Designing a minibinder for a MobA-like NTP transferase domain-containing protein

Our target was a MobA-like NTP transferase domain-containing protein from Mycobacteriales.

Target sequence: MRYRLDVVAPCVVDAVRFAGGWLVDRVMAGWDVTVLIGADEDVRPLAILGVETIALESVLESWEDRPHPQTVAVAADLFNTDERVRRGVLGALEQGHTEVTLWGDECPADLSVDPVRHELSAAARAFKAQALAAVNHPEARGVGHTEAFRCGTMISRSVPADLIPAS

Starting binder sequence: SEEQKEKIKKLLEKANDKEKETVIKMFKAFLSLFDEEVEEEYKSLDELLDLAYEFKEESSGEESEDVKEYLEGLLDRLKEIEKKKEKKQ

The predicted pose of the binder on its target:
Amino acid sequence: MRYRLDVVAPCVVDAVRFAGGWLVDRVMAGWDVTVLIGADEDVRPLAILGVETIALESVLESWEDRPHPQTVAVAADLFNTDERVRRGVLGALEQGHTEVTLWGDECPADLSVDPVRHELSAAARAFKAQALAAVNHPEARGVGHTEAFRCGTMISRSVPADLIPAS
Amino acid sequence: SEEQKEKIKKLLEKANDKEKETVIKMFKAFLSLFDEEVEEEYKSLDELLDLAYEFKEESSGEESEDVKEYLEGLLDRLKEIEKKKEKKQ
Repeated sequence: MRYRLDVVAPCVVDAVRFAGGWLVDRVMAGWDVTVLIGADEDVRPLAILGVETIALESVLESWEDRPHPQTVAVAADLFNTDERVRRGVLGALEQGHTEVTLWGDECPADLSVDPVRHELSAAARAFKAQALAAVNHPEARGVGHTEAFRCGTMISRSVPADLIPAS
Repeated sequence: SEEQKEKIKKLLEKANDKEKETVIKMFKAFLSLFDEEVEEEYKSLDELLDLAYEFKEESSGEESEDVKEYLEGLLDRLKEIEKKKEKKQ
């Protein structure tokens, strides 16, 4: 059985900047990683990371038709402001055995979370740098070694423990 | 180098069809940063590897280093695929 990570992002740049390295490392760990993104976005930077993409709009009315993800990641701002996205994420959490992970500075509404971080592999840093270059982002020349998240549920039994306490 | 290219090819032969398709997609997306026609043309893995090493050798400074780092990342990914398959034996 392959584990699934579904990622809901407001735009390609946001996903690459805040989660790009973690996405690479999840793919390398054998996860099926899918980024749900606007249909008008240039998905080439995500292709560089080796992840799949699906139009977010096509999923918002049929979220339960997708295979159940073991992890859902989402931009906290989007979780707070888009009711359809929020329902999809909370629905996955209600079904159980799903870790919810968020990025961004906003505090997720009505969700208890703890700060965590991911330490990027060398390959993840290399692929993230090129994805950032594809969006002409200046951080392409200074990709950091960690990515910060908040996690509502930590599931470490049968999956890699790649999200560690931020301290 | 020709040694590195052969190692990438050899490791990729052990990958399943989905893994191969993913690598080809990644390569095309990456190389299109340097040559926009790559995105629109059909190219085999062998052609993509030849192009990548050509860019590495002919490019200067940052571009040559970017290609080098990408190829090293790709090699690391392929070694992880091989490791996981060998654990099952």

Every structure and outcome here was computed, so the verdicts reflect predicted interfaces and not measured affinities.

The first mutant carried M26F in the binder's second helix, and predicted affinity fell sharply. In the parent sequence, M26 lay against the target's I48, L49, G50 and F127. The mutant could not be placed reliably on the target, perhaps because a rigid ring could not follow the contour that flexible methionine did.

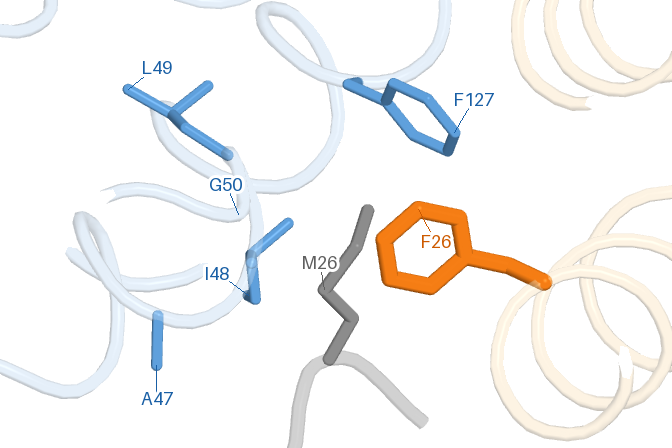
M26F beside target I48, L49, G50 and F127, with the old side chain gray, the new one orange and target residues blue. Throughout, dashed lines are the polar contacts of just the one model drawn; a bond that most other predictions lack is treated as absent in the text.

One turn along that helix, F30L was predicted to weaken binding greatly. F30 had rested against target Q130, and with leucine the binding mode became uncertain. Leucine is also hydrophobic, so the ring's size or flat face may have mattered.

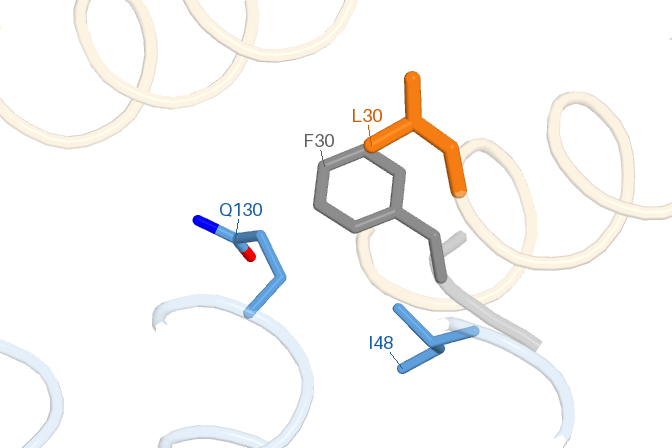
F30L with target I48 and Q130.

With M26L, A29Y, R77A and E80A together, the modelled interface deteriorated badly and no dependable arrangement emerged. Binder A29 had sat against target A47 and I48, where tyrosine might be crowded, while R77 and E80 had covered target M28, which alanines might not reach. No single replacement could be blamed.

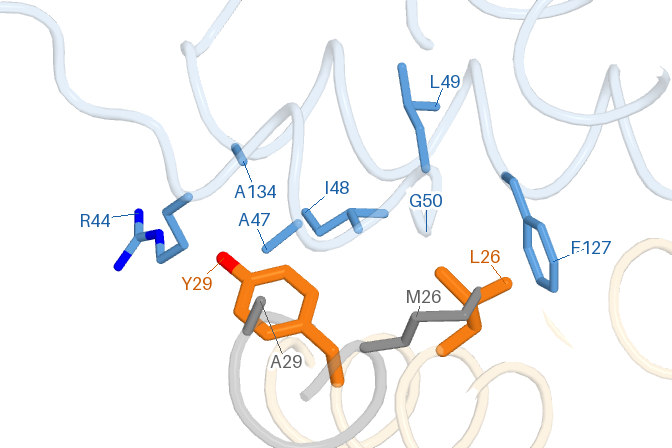
M26L and A29Y near target A47, I48, L49, G50 and F127.

E69S with G73A, in the binder's fifth helix, was predicted to diminish binding. Position 69 only grazed target A126 before and after. Binder G73 had skimmed A123 and F127, and alanine settled more fully against F127. These contacts did not explain the decline.

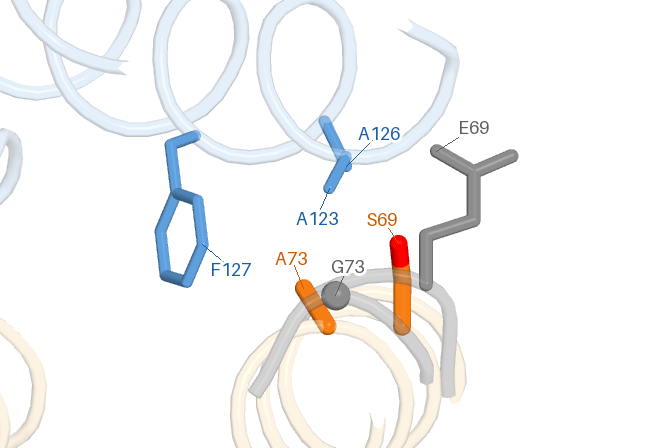
G73A and E69S with target A123, A126 and F127.

Next came A29W with F30W, and predicted affinity dropped steeply. The model no longer found a convincing fit. Two tryptophans may have been too bulky where alanine had met target A47 and I48 and phenylalanine had met Q130.

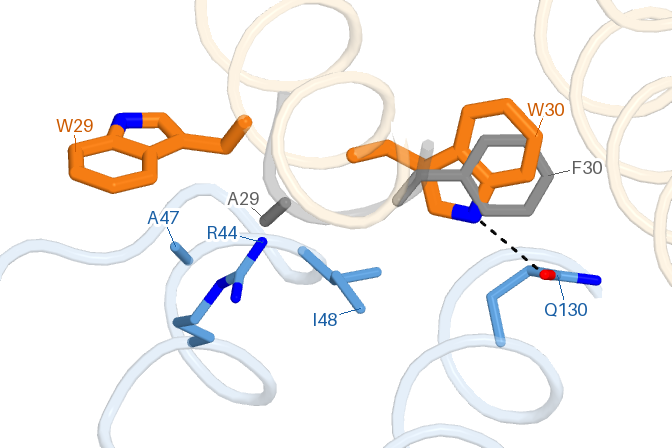
A29W and F30W with target R44, A47, I48 and Q130.

F30Y with E69P was predicted to weaken binding severely, leaving the binder's placement unresolved. Tyrosine added a hydroxyl to the ring beside target Q130. Position 69 had hardly reached A126, but proline lacks the backbone NH that a helix needs, so either replacement could have been responsible.

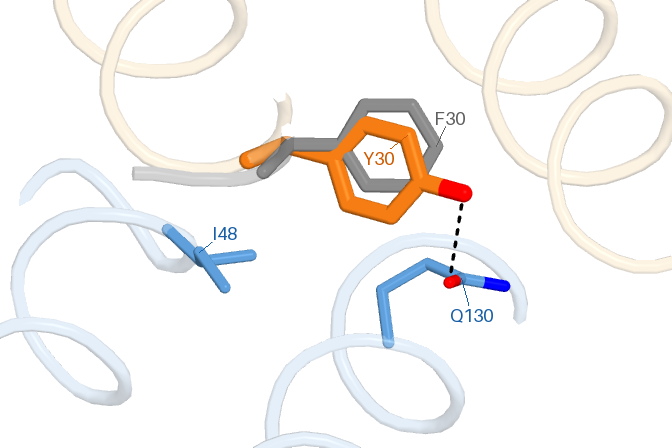
F30Y with target I48 and Q130.

For M26H with A29W, the modelled interface deteriorated greatly, again without a trustworthy complex. Both replacements put rings where slimmer side chains had touched the target's A47 to G50 stretch, suggesting a problem of shape or space.

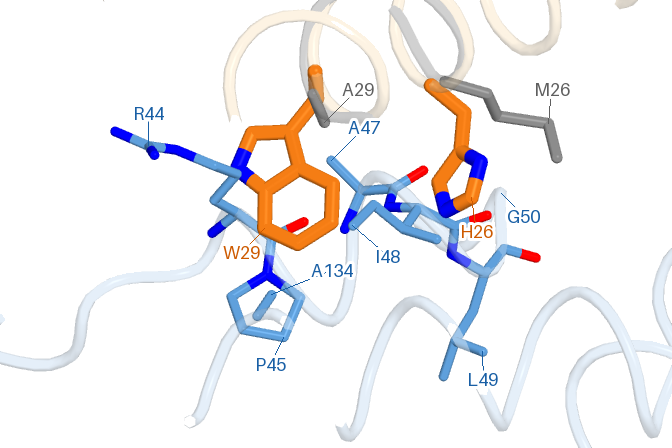
M26H and A29W beside target R44 and A47 to G50.

Combining A29I and R77K made predicted affinity fall a long way, and the binder had no clear position. Isoleucine branches near the backbone and may have crowded target A47 and I48. Lysine kept the charge of R77 but changed the shape that had met M28.

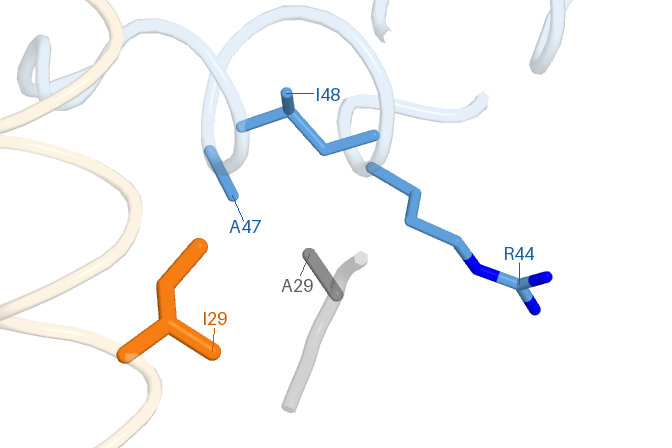
A29I with target R44, A47 and I48.

K25N, E39Q, D66S and L74N were together predicted to diminish binding drastically. Binder K25 and D66 had formed salt bridges with target E52 and R141, which neutral side chains cannot do. E39 had only brushed R44, and L74 had brushed F127. With no reliable model of the complex, lost charge pairing was just one possible cause.

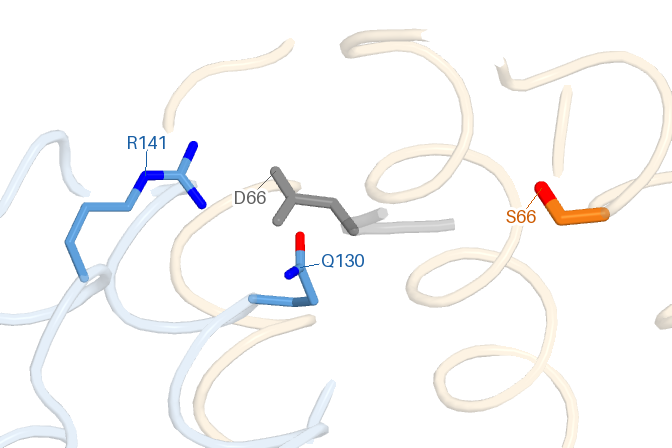
D66S with target Q130 and R141.

The mutant with M26Y, F30L, L33V and E69Y also showed a large fall in predicted affinity and no settled fit. It included F30L, already damaging alone, and another ring at 26. Valine shortened the side chain facing target A134, while tyrosine enlarged the one near A126.

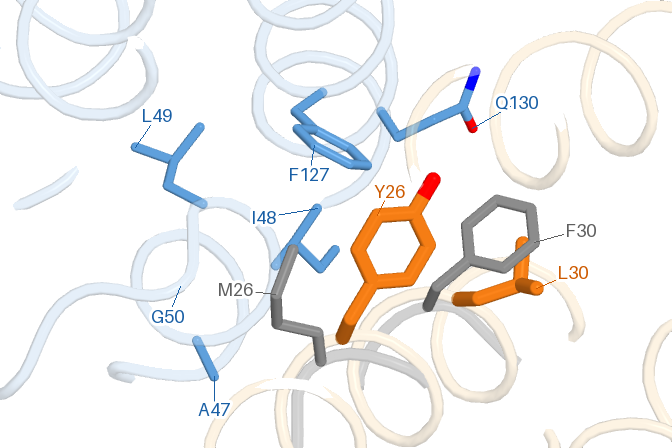
M26Y and F30L with target I48, L49, G50, F127 and Q130.

With K25S, L33F, D66M and L74D, the modelled interface deteriorated so far that its geometry was uncertain. The binder gave up its charged partners for target E52 and R141 and gained bulk by A134. Aspartate near the hydrophobic F127 may have added a further cost.

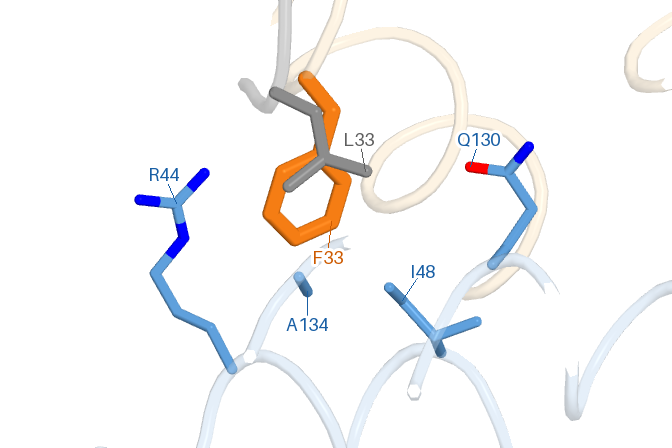
L33F with target R44, I48, Q130 and A134.

The single replacement E69Q was predicted to strengthen binding. Glutamate had scarcely touched target A126, whereas glutamine packed against it and hydrogen-bonded to Q130. The two side chains are similar in size, but a neutral amide can donate hydrogen bonds and is easier to bury, which probably helped. This mutant became the parent sequence.

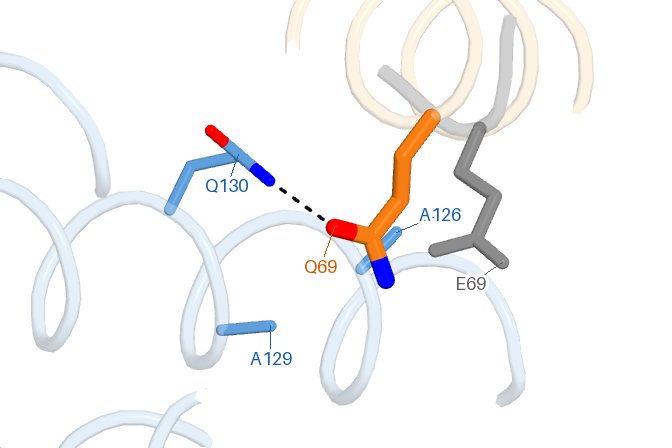
E69Q with target A126, A129 and Q130.

On that background we had L33M with K84R, and predicted affinity rose sharply. Leucine had contacted target A134, and the longer methionine reached I48 and A133 as well. K84 had only skirted target M28, A29 and G30, while arginine hydrogen-bonded to the M28 backbone and lay against the other two.

Elsewhere, binder Y70 and R77 gained hydrogen bonds to the backbones of target I48 and G50, although K25 lost its salt bridge to E52. Longer reach may have seated the binder better, but neither replacement was tested alone. Both passed into the parent sequence.

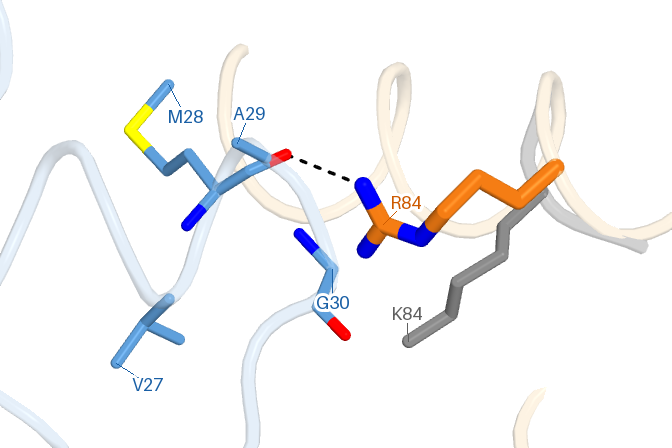
K84R with target V27, M28, A29 and G30.

D66K with Q69L was predicted to weaken binding. Position 66 leaned on target Q130 either way, and position 69 only grazed A126, as it now did in the parent sequence too. The contacts thus offered little explanation, though lysine reversed a charge not far from target R141 and leucine gave up the amide.

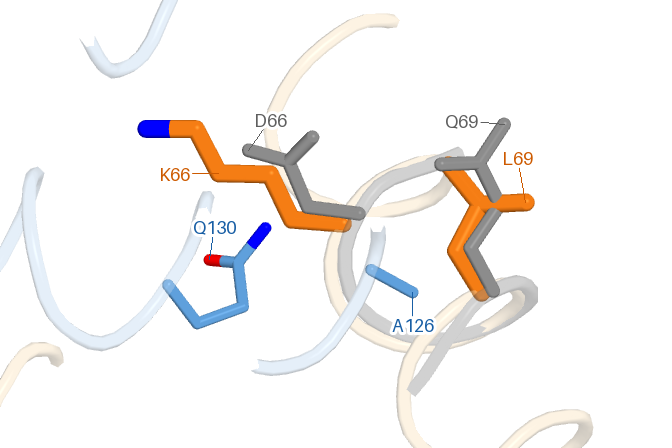
D66K and Q69L with target A126 and Q130.

F30M brought a large fall in predicted affinity. Where phenylalanine had packed against target Q130, methionine made only glancing contact with it and I48. Binder A29 also lost touch with R44, and R77 with G50, despite the return of the K25 salt bridge to E52. As with leucine, the result suggested that the ring helped seat the helix.

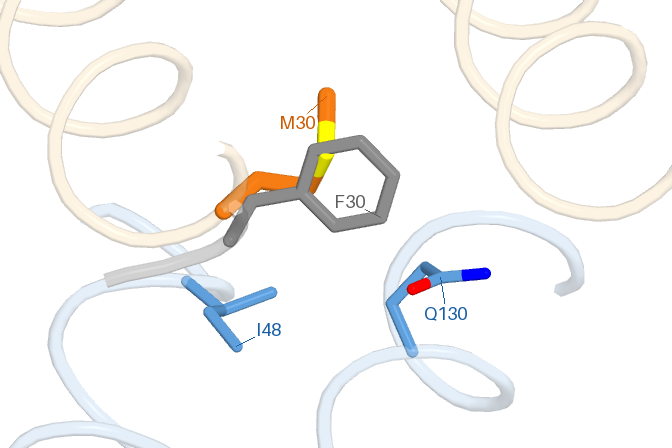
F30M with target I48 and Q130.

K25M, M26Q, Y70F and R77F were together predicted to boost binding. K25 had barely reached target A47, whereas methionine lay across A47, G50 and V51. Q26 kept methionine's contacts with G50 and F127, added I48 and L49, and hydrogen-bonded to the I48 backbone. Y70 had bonded to that backbone, while F70 packed only on F127. F77 traded arginine's hydrogen bond to G50 for a hydrophobic patch of V24, V27, M28 and F127.

Meanwhile, binder K18 paired with target E52, F30 gained contact with I48, and M33 shifted from I48 and A133 toward R44. Glutamine may have taken over tyrosine's polar role while hydrophobic coverage grew, but the credit belonged to the set, which was kept.

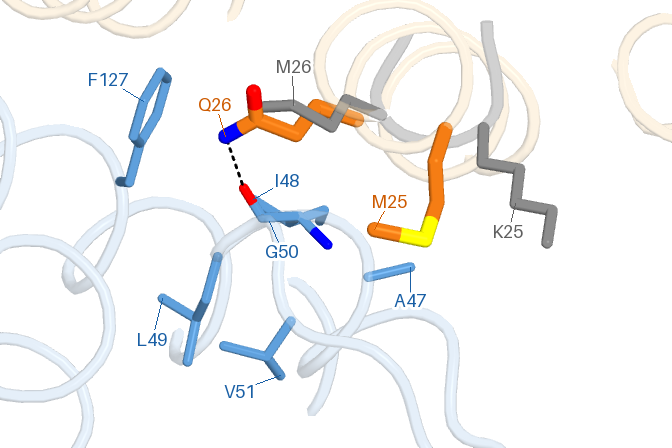
M26Q and K25M with target A47 to V51 and F127.

That mutant was the best overall, with a confidently modelled interface and predicted binding far stronger than at the start. It carried K25M, M26Q, L33M, E69Q, Y70F, R77F and K84R.

Final binder sequence: SEEQKEKIKKLLEKANDKEKETVIMQFKAFLSMFDEEVEEEYKSLDELLDLAYEFKEESSGEESEDVKQFLEGLLDFLKEIEKRKEKKQ

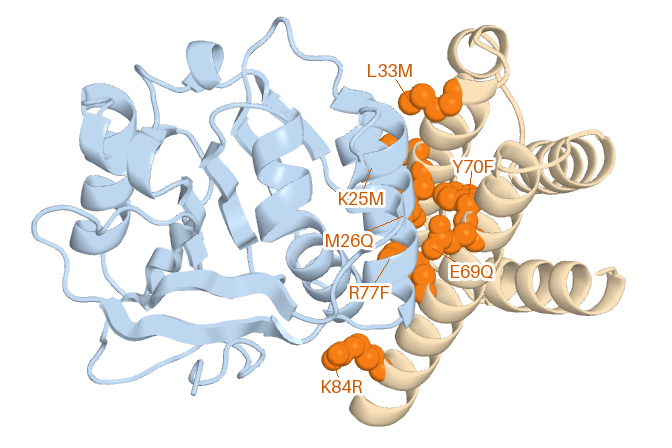
The final complex, with the target pale blue, the binder pale orange and side chains that differ from the start as orange spheres.

So what did this target want? The predictions favored a binder whose second helix lay along target A47 to V51, with methionine at 25, unbranched, flexible glutamine or methionine at 26, alanine at 29, phenylalanine at 30 and methionine at 33. On the fifth helix, they favored glutamine at 69 beside target Q130, phenylalanines at 70 and 77 around F127, and arginine at 84 near target A29. Of these replacements, only E69Q showed its predicted benefit alone. Around the edge, binder K18, E36 and E62 supplied opposite charges for target E52, R44 and R141.

The predictions most clearly disfavored phenylalanine at 26 and leucine or methionine at 30. Other rings at 26, larger residues at 29, loss of D66, polar residues at 74 and proline at 69 also looked best avoided, though those fared poorly only in combinations.